Researcher: The target is a transketolase C-terminal domain-containing protein, or one domain of it: MRLAREKTPVITTEETPFEIGKAQIFFESKNPETTIIVTGALVYKALLVAKKLEEEEGIGLIVVNLSTIKPLDKETILSAVKRAPKVVTVEEHQVFGGMGSAVAEMLAENFPAPQEFVGVKDKFGQSGTPDELLEHYGLGVAHIKEAVKKVLSR

The starting nanobody, numbered sequentially along its chain, is: DVQLVESGGGLVQPGGSLRLSCAYSGSISNILALDWYRQAPGKERELVAGIDIIDAPYADSTNYADSVKGRFTISRDSAKNTVYLQMNSLKPEDTAVYYCNANVGRDGRIVDYWGQGTQVTVSS

Predicted complex (target, then binder):
Amino acid sequence: MRLAREKTPVITTEETPFEIGKAQIFFESKNPETTIIVTGALVYKALLVAKKLEEEEGIGLIVVNLSTIKPLDKETILSAVKRAPKVVTVEEHQVFGGMGSAVAEMLAENFPAPQEFVGVKDKFGQSGTPDELLEHYGLGVAHIKEAVKKVLSR
Amino acid sequence: DVQLVESGGGLVQPGGSLRLSCAYSGSISNILALDWYRQAPGKERELVAGIDIIDAPYADSTNYADSVKGRFTISRDSAKNTVYLQMNSLKPEDTAVYYCNANVGRDGRIVDYWGQGTQVTVSS
């Protein structure tokens, strides 16, 4: 029984009053190789991936949470990517025109790095059924792990 | 907080089978993974099998230690808030205390919760 029972939520003191336009580094391994940049809704899946990849395979990650894309926190993202120069972006929405594209554009101008995109890819112009696309492009822990391994081979 | 209660351990002959259960309760909405670990006396705790919980429409993802692949099966009944470990073809080296573990996303981090463990003894 490791943790005391919490009587009231206190998360507002550490997760909420971040500055607008600032990213947070939620996790950094000893020897980071890949930076995961994730929007807040998926941050816990990215954190679980980082924990498990380090424990099971010795793969080190930095996890950066983005709460805002406009403006993008260039300083925090560049700091992480320079230390772990393989990039995975993780978002619930389509990767075109989203967080992944904004990060890719900023990195191309400032510190080019290989990048894999995890999210819903836009296939509505080609296929027409969203349910089939969601099944193919899931946002689970396994998909994020796969993206990390893929970017490491680049 | 998450509470985990293991059951189903016991004494079994080599080649036998057991099914372990882990009932989880409390603040369970943010459980991201449920794992079985084991620890033999004088040894480090090791992962046996795990379930990564994936939101619909995707099925949960399972993984196994090499030493148990093909013999053990992890499964989850979400309606009963229970994870199972079916252990077949048991060997003396499977003798250990088996622990249920939950990985929970909370307060910007992953928090581990552990059960008290259940003893499995495989003896000739």

All structures and binding effects here are computed, and would need experiments to confirm them.

Do tyrosine in place of Asp107 and histidine in place of Asp112, both in the binder's CDR3, strengthen or weaken the complex?

Modeller: They are predicted to weaken it greatly. In the parent sequence, the backbone of Asp107 hydrogen-bonds to the target's Tyr44, and Asp112 forms a salt bridge with the target's Lys51. The variant cannot be placed reliably on the target. Losing the charge pair may contribute, but the two replacements cannot be separated.

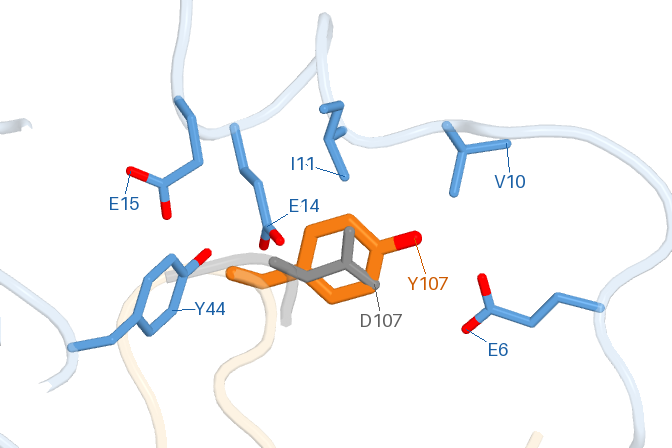
Tyrosine (orange) in place of Asp107 (gray), overlaid on the parent's pose, with target residues including Val10, Ile11 and Tyr44 in blue. Dashes in these pictures mark polar contacts in a single prediction; only those that persist from model to model count as bonds in the text.

Researcher: Is the variant with aspartate in place of Ile110, in CDR3, a stronger or weaker binder than the parent sequence?

Modeller: Much weaker, by prediction. Ile110 rests against Leu47, Leu48 and Lys51 on a target helix, and with aspartate no dependable binding arrangement emerges. A carboxylate probably pays too much to shed its water beside the leucines, even with a lysine nearby.

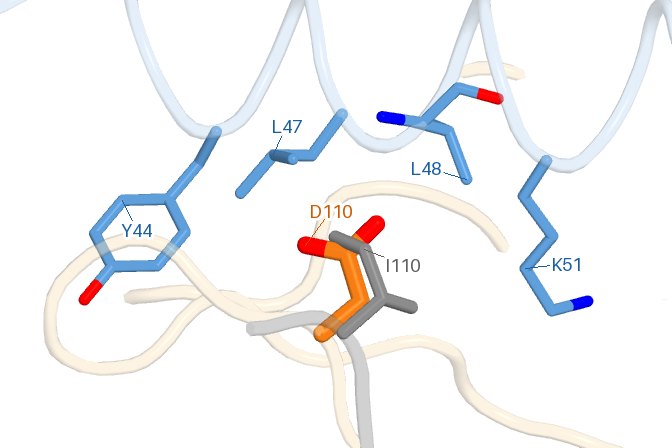
Aspartate in place of Ile110, overlaid on the parent's pose near the target's Leu47, Leu48 and Lys51.

Researcher: Is the variant with proline in place of Leu32, in CDR1, predicted to be the better binder?

Modeller: No, predicted far worse. Leu32 lies against the target's Tyr44, while proline touches Tyr44, Lys45 and Leu48. The binder shifts, bringing its Asn30 onto Tyr44 and taking its Tyr58 off the target's Leu134. The local contacts do not explain the drop, though proline's rigid backbone may distort the loop.

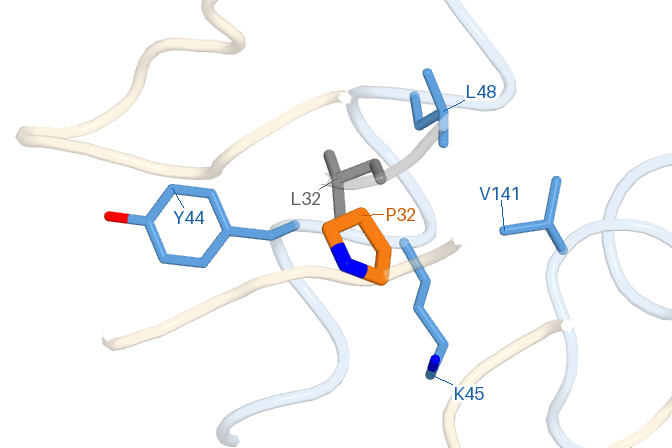
Proline in place of Leu32, with the target's Tyr44, Lys45 and Leu48.

Researcher: Does threonine in place of Arg109, in CDR3, strengthen or weaken the complex?

Modeller: It is predicted to do neither. The binder moves, but both residues only graze the target's Tyr44 and Leu47, so arginine's length and charge seem to add little. The parent sequence stays.

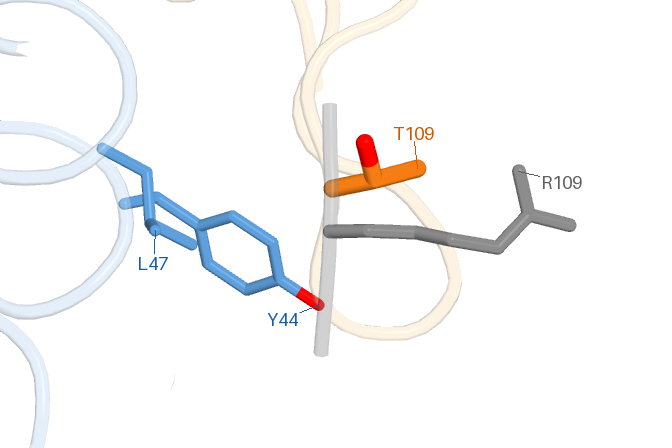
Threonine in place of Arg109, with the target's Tyr44 and Leu47.

Researcher: With valine in place of Gly105, in CDR3, is the binder stronger or weaker?

Modeller: Weaker, in the prediction. Valine presses against the target's Tyr44, which glycine only brushes, but the binder shifts and its Gly108 loses a backbone hydrogen bond to that tyrosine. The branched side chain may disturb the loop more than its packing repays.

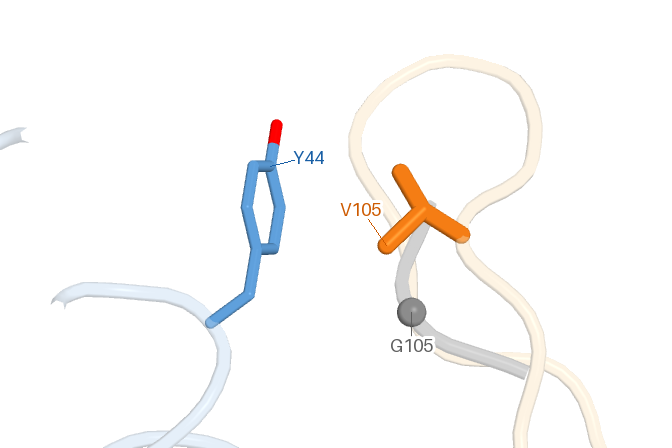
Valine in place of Gly105, with the target's Tyr44.

Researcher: Is tyrosine in place of Gly108, in CDR3, predicted to give the better binder?

Modeller: Yes, predicted better. The backbone hydrogen bond to the target's Tyr44 survives a shift in position, and the new ring reaches the target's Phe26, on a strand, and Val43, on the helix. It probably helps by covering a hydrophobic patch that glycine cannot reach. This variant becomes the parent sequence.

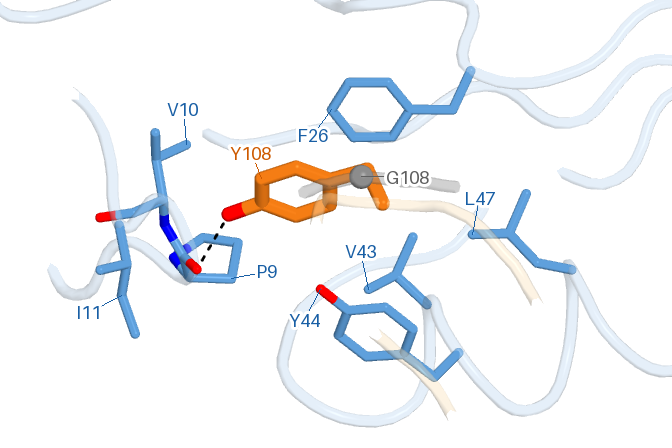
Tyrosine in place of Gly108, with target residues including Phe26, Val43 and Tyr44.

Researcher: Do tryptophan in place of Tyr58, in CDR2, and glutamate in place of Tyr108 strengthen or weaken the complex?

Modeller: Neither, according to the prediction. Glutamate keeps the Phe26 contact and the backbone bond to Tyr44, but loses Val43. Tryptophan trades the target's Leu134 for Leu133 and His136, and its backbone hydrogen-bonds to the target's Tyr137. As the binder shifts, its Asp52 leaves the target's Val141 and pairs with Lys145. Gains and losses may cancel, and neither replacement is kept.

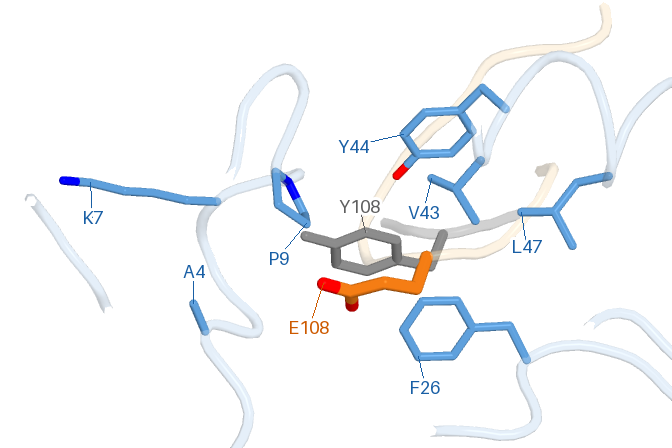
Glutamate in place of Tyr108, with target residues including Phe26, Val43 and Tyr44.

Researcher: Is the variant with glycine in place of Asp107 and leucine in place of Asp112 stronger or weaker than the parent sequence?

Modeller: It is expected to bind more weakly. Glycine preserves the backbone bond to the target's Tyr44. Leucine touches the target's Lys51 but cannot form a salt bridge, which may matter more than removing aspartate's repulsion with the target's Glu55. A looser loop at the glycine could also contribute.

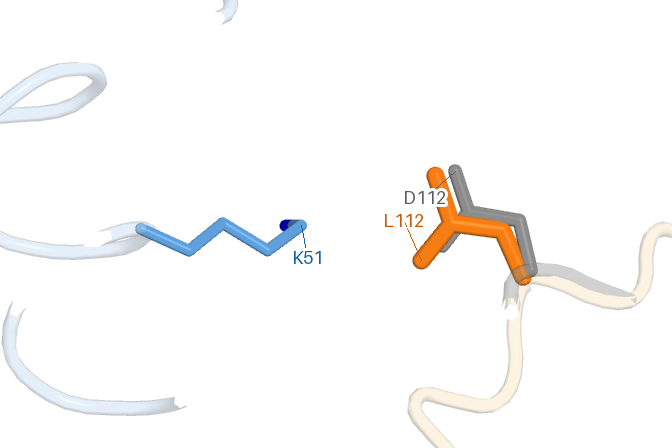
Leucine in place of Asp112 beside the target's Lys51, with the parent overlaid on the variant's pose.

Researcher: Are alanine in place of Asp35, in CDR1, and arginine in place of Asp112 predicted to give the better binder?

Modeller: No, predicted worse. Alanine gives up Asp35's salt bridge with the target's Lys52. Arginine pairs with the target's Glu55 and contacts its Glu6, but puts a positive charge beside Lys51. The new contacts apparently fail to compensate for leaving both lysines without their aspartates, though neither replacement can be blamed alone.

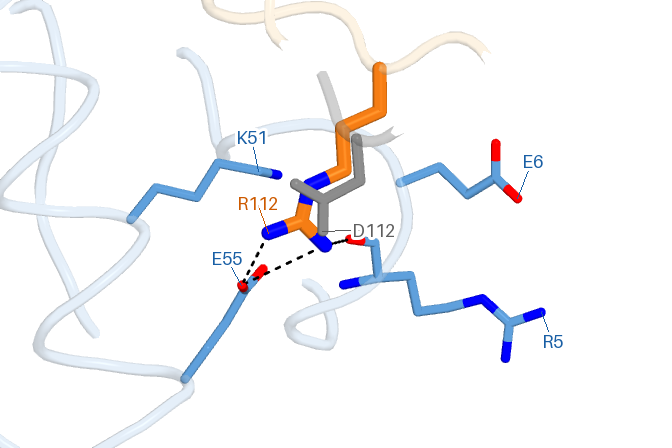
Arginine in place of Asp112, with target residues including Glu6, Lys51 and Glu55.

Researcher: Do valine in place of Ile110 and isoleucine in place of Val111, both in CDR3, strengthen or weaken the complex?

Modeller: They are predicted to strengthen it. Valine keeps the contacts with the target's Leu47, Leu48 and Lys51, while position 111 has no lasting contact either way. The binder resettles, with its Ala33 against Leu48 and its Ile54 against the target's Tyr44 and Lys45, although its Ile53 loses a backbone bond to Lys45. The smaller valine may allow this fit. Both replacements enter the parent sequence.

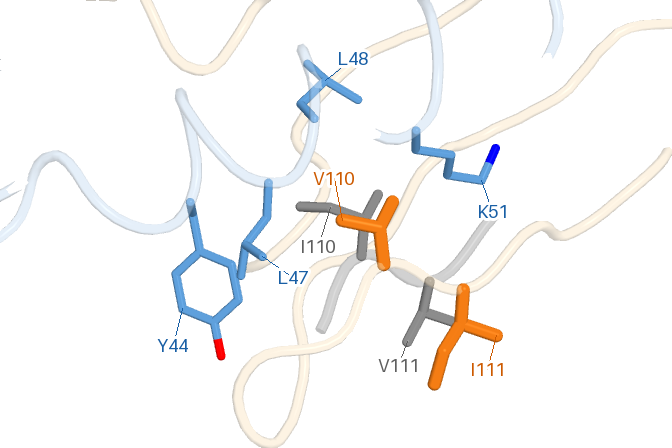
Valine in place of Ile110 and isoleucine in place of Val111, with the target's Tyr44, Leu47, Leu48 and Lys51.

Researcher: With tyrosine in place of Asp35 and glutamate in place of Asn103, in CDR3, is the binder stronger or weaker?

Modeller: Weaker, as modelled. Tyrosine leans on the target's Lys52 without aspartate's salt bridge. Asn103 touches the target's Leu48 and hydrogen-bonds to Lys51, whereas glutamate keeps Leu48 and forms salt bridges with both lysines. However, the binder's Ala33 and Ile54 lose their packing, so the larger side chains may unseat it.

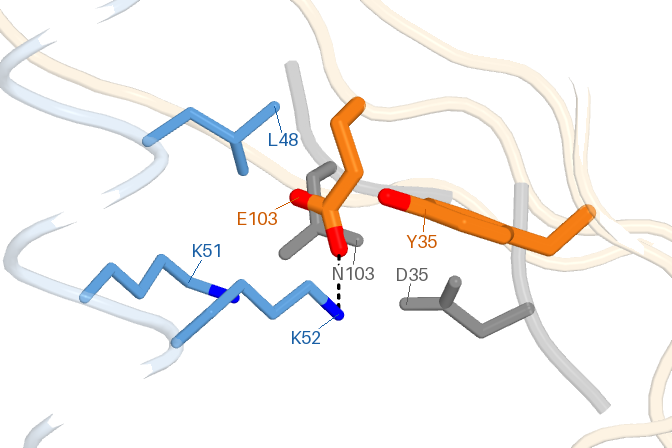
Glutamate in place of Asn103 and tyrosine in place of Asp35, with the target's Leu48, Lys51 and Lys52.

Researcher: Is the variant with glutamine in place of Arg109 and serine in place of Asp112 predicted to be the better binder?

Modeller: No, it is predicted to be worse. Serine reduces the salt bridge with the target's Lys51 to a hydrogen bond. The binder shifts, with glutamine touching the target's Lys7 and serine its Glu6, while Ala33 and Ile54 lose their packing. Since position 109 tolerates threonine, losing Asp112 is the likelier cause, though that is an inference.

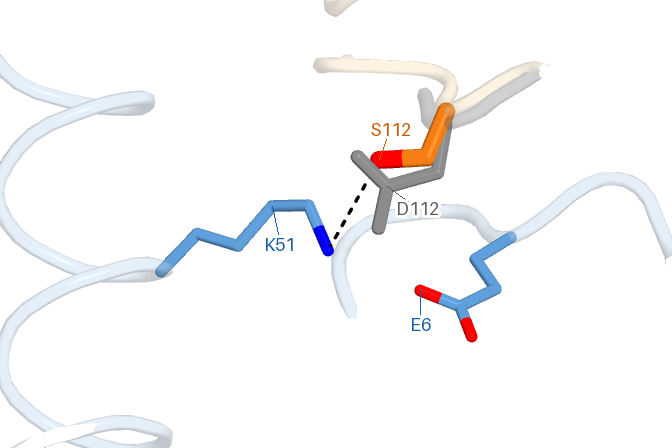
Serine in place of Asp112 near the target's Glu6 and Lys51, with the parent overlaid on the variant's pose.

Researcher: Do asparagine in place of Asp107 and valine in place of Ile111 strengthen or weaken the complex?

Modeller: The prediction is that they do neither. Asparagine keeps the backbone bond to the target's Tyr44, which needs no side-chain charge, and position 111 still makes no stable contact. This suggests, without isolating it, that Val110 accounts for the earlier gain. The parent sequence is unchanged.

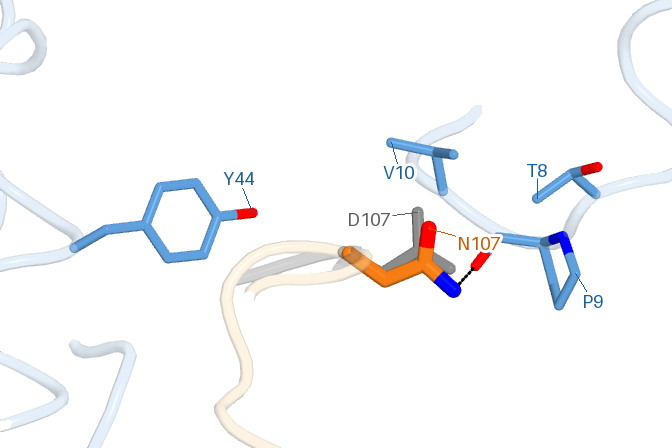
Asparagine in place of Asp107, with the target's Thr8, Pro9, Val10 and Tyr44.

Researcher: Is the variant with glycine in place of Tyr108 a stronger or weaker binder?

Modeller: Far weaker, by prediction. The backbone bond to the target's Tyr44 remains, but the contacts with Phe26 and Val43 vanish, and the binder's Ala33 and Ile54 slip from their places on the helix. This single replacement shows that the side chain matters in the model, probably by steadying the wider interface too.

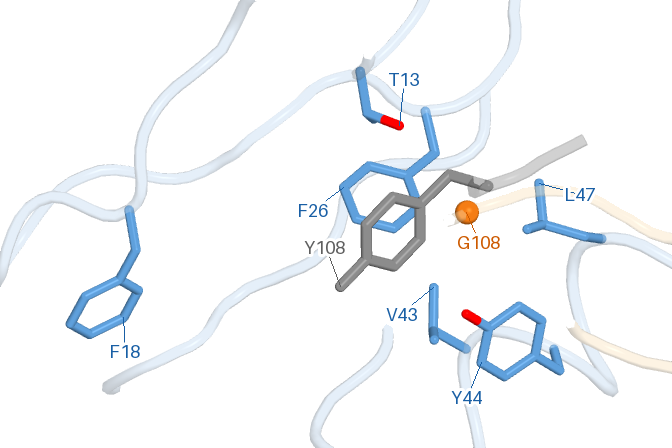
Glycine in place of Tyr108, with target residues including Phe26, Val43 and Tyr44.

Researcher: Are asparagine in place of Asp55, in CDR2, and threonine in place of Arg106, in CDR3, predicted to give the better binder?

Modeller: No, predicted comparable, so neither is kept. Asparagine retains a hydrogen bond to the backbone of the target's Val141, but loses the salt bridge with Lys45 and the packing against Gly140 and Val141. Position 106 only skims the target's Tyr44 either way. The contacts do not explain why those losses cost so little.

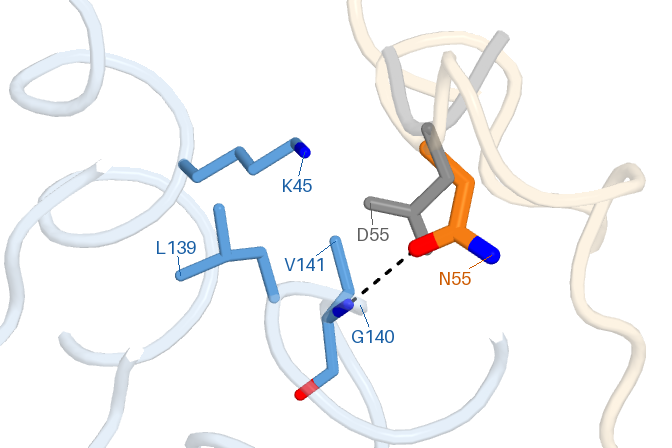
Asparagine in place of Asp55, with target residues including Lys45, Gly140 and Val141.

Researcher: Do valine in place of Leu32 and phenylalanine in place of Val110 strengthen or weaken the complex?

Modeller: They weaken it greatly in the prediction, and the binder sits in a different orientation. Valine loses Leu32's hold on the target's Tyr44 and Leu48. Phenylalanine keeps the target's Leu47 and Leu48 and adds Thr8 and Tyr44, but leaves Lys51. One side chain may be too short and the other too bulky, and either could be responsible.

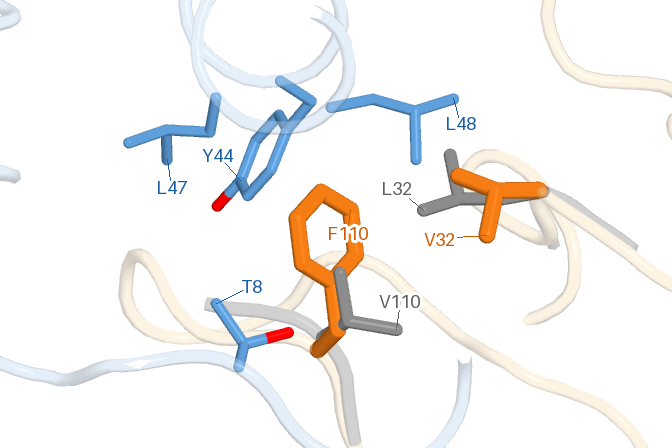
Phenylalanine in place of Val110 and valine in place of Leu32 near the target's Tyr44, Leu47 and Leu48, with the parent overlaid on the variant's pose.

Researcher: Is the variant with methionine in place of Arg106 stronger or weaker than the parent sequence?

Modeller: Neither, it is predicted to be about on par. Like arginine, methionine hardly meets the target's Tyr44, so a hydrophobic side chain seems to gain nothing here. The parent sequence stands.

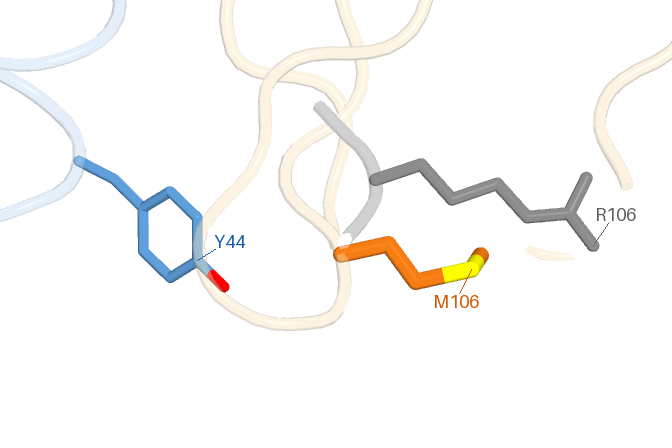
Methionine in place of Arg106, with the target's Tyr44.

Researcher: Which design is best overall?

Modeller: The one carrying Tyr108, Val110 and Ile111. It has a confidently modelled interface and is predicted to bind far better than the starting nanobody: DVQLVESGGGLVQPGGSLRLSCAYSGSISNILALDWYRQAPGKERELVAGIDIIDAPYADSTNYADSVKGRFTISRDSAKNTVYLQMNSLKPEDTAVYYCNANVGRDYRVIDYWGQGTQVTVSS

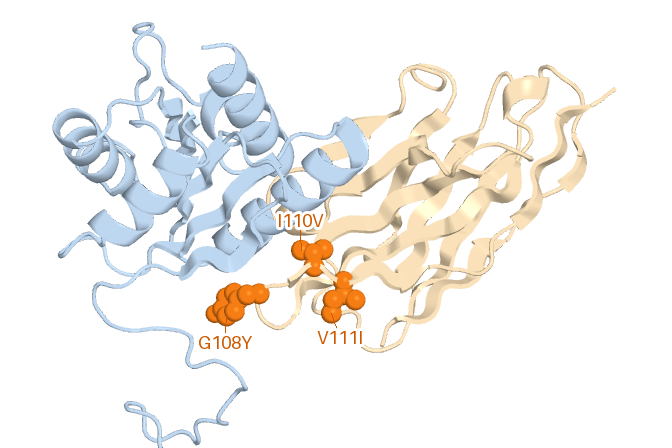
The final complex, with the target pale blue, the binder pale orange and the side chains that differ from the start as orange spheres.

Researcher: What does this target want from a binder?

Modeller: The predictions favor close hydrophobic packing along the target helix bearing Tyr44, Leu47 and Leu48. On the binder, that means leucine at 32 and a compact aliphatic residue such as valine at 110, supported by Ala33 and Ile54. Position 108 does best with a side chain that reaches the target's Phe26, such as tyrosine, while the backbone at 107 and 108 hydrogen-bonds to Tyr44.

They also favor keeping the binder's Asp35 and Asp112 opposite the target's Lys52 and Lys51. Every variant replacing either fares worse, although each carries a second replacement. Binder positions 55, 106, 109 and 111 appear more forgiving.

The predictions argue against proline at 32, valine at 105, glycine at 108 and aspartate at 110, and less certainly against valine at 32 or phenylalanine at 110. Added contacts seem to help only when the surrounding packing and hydrogen bonds largely survive.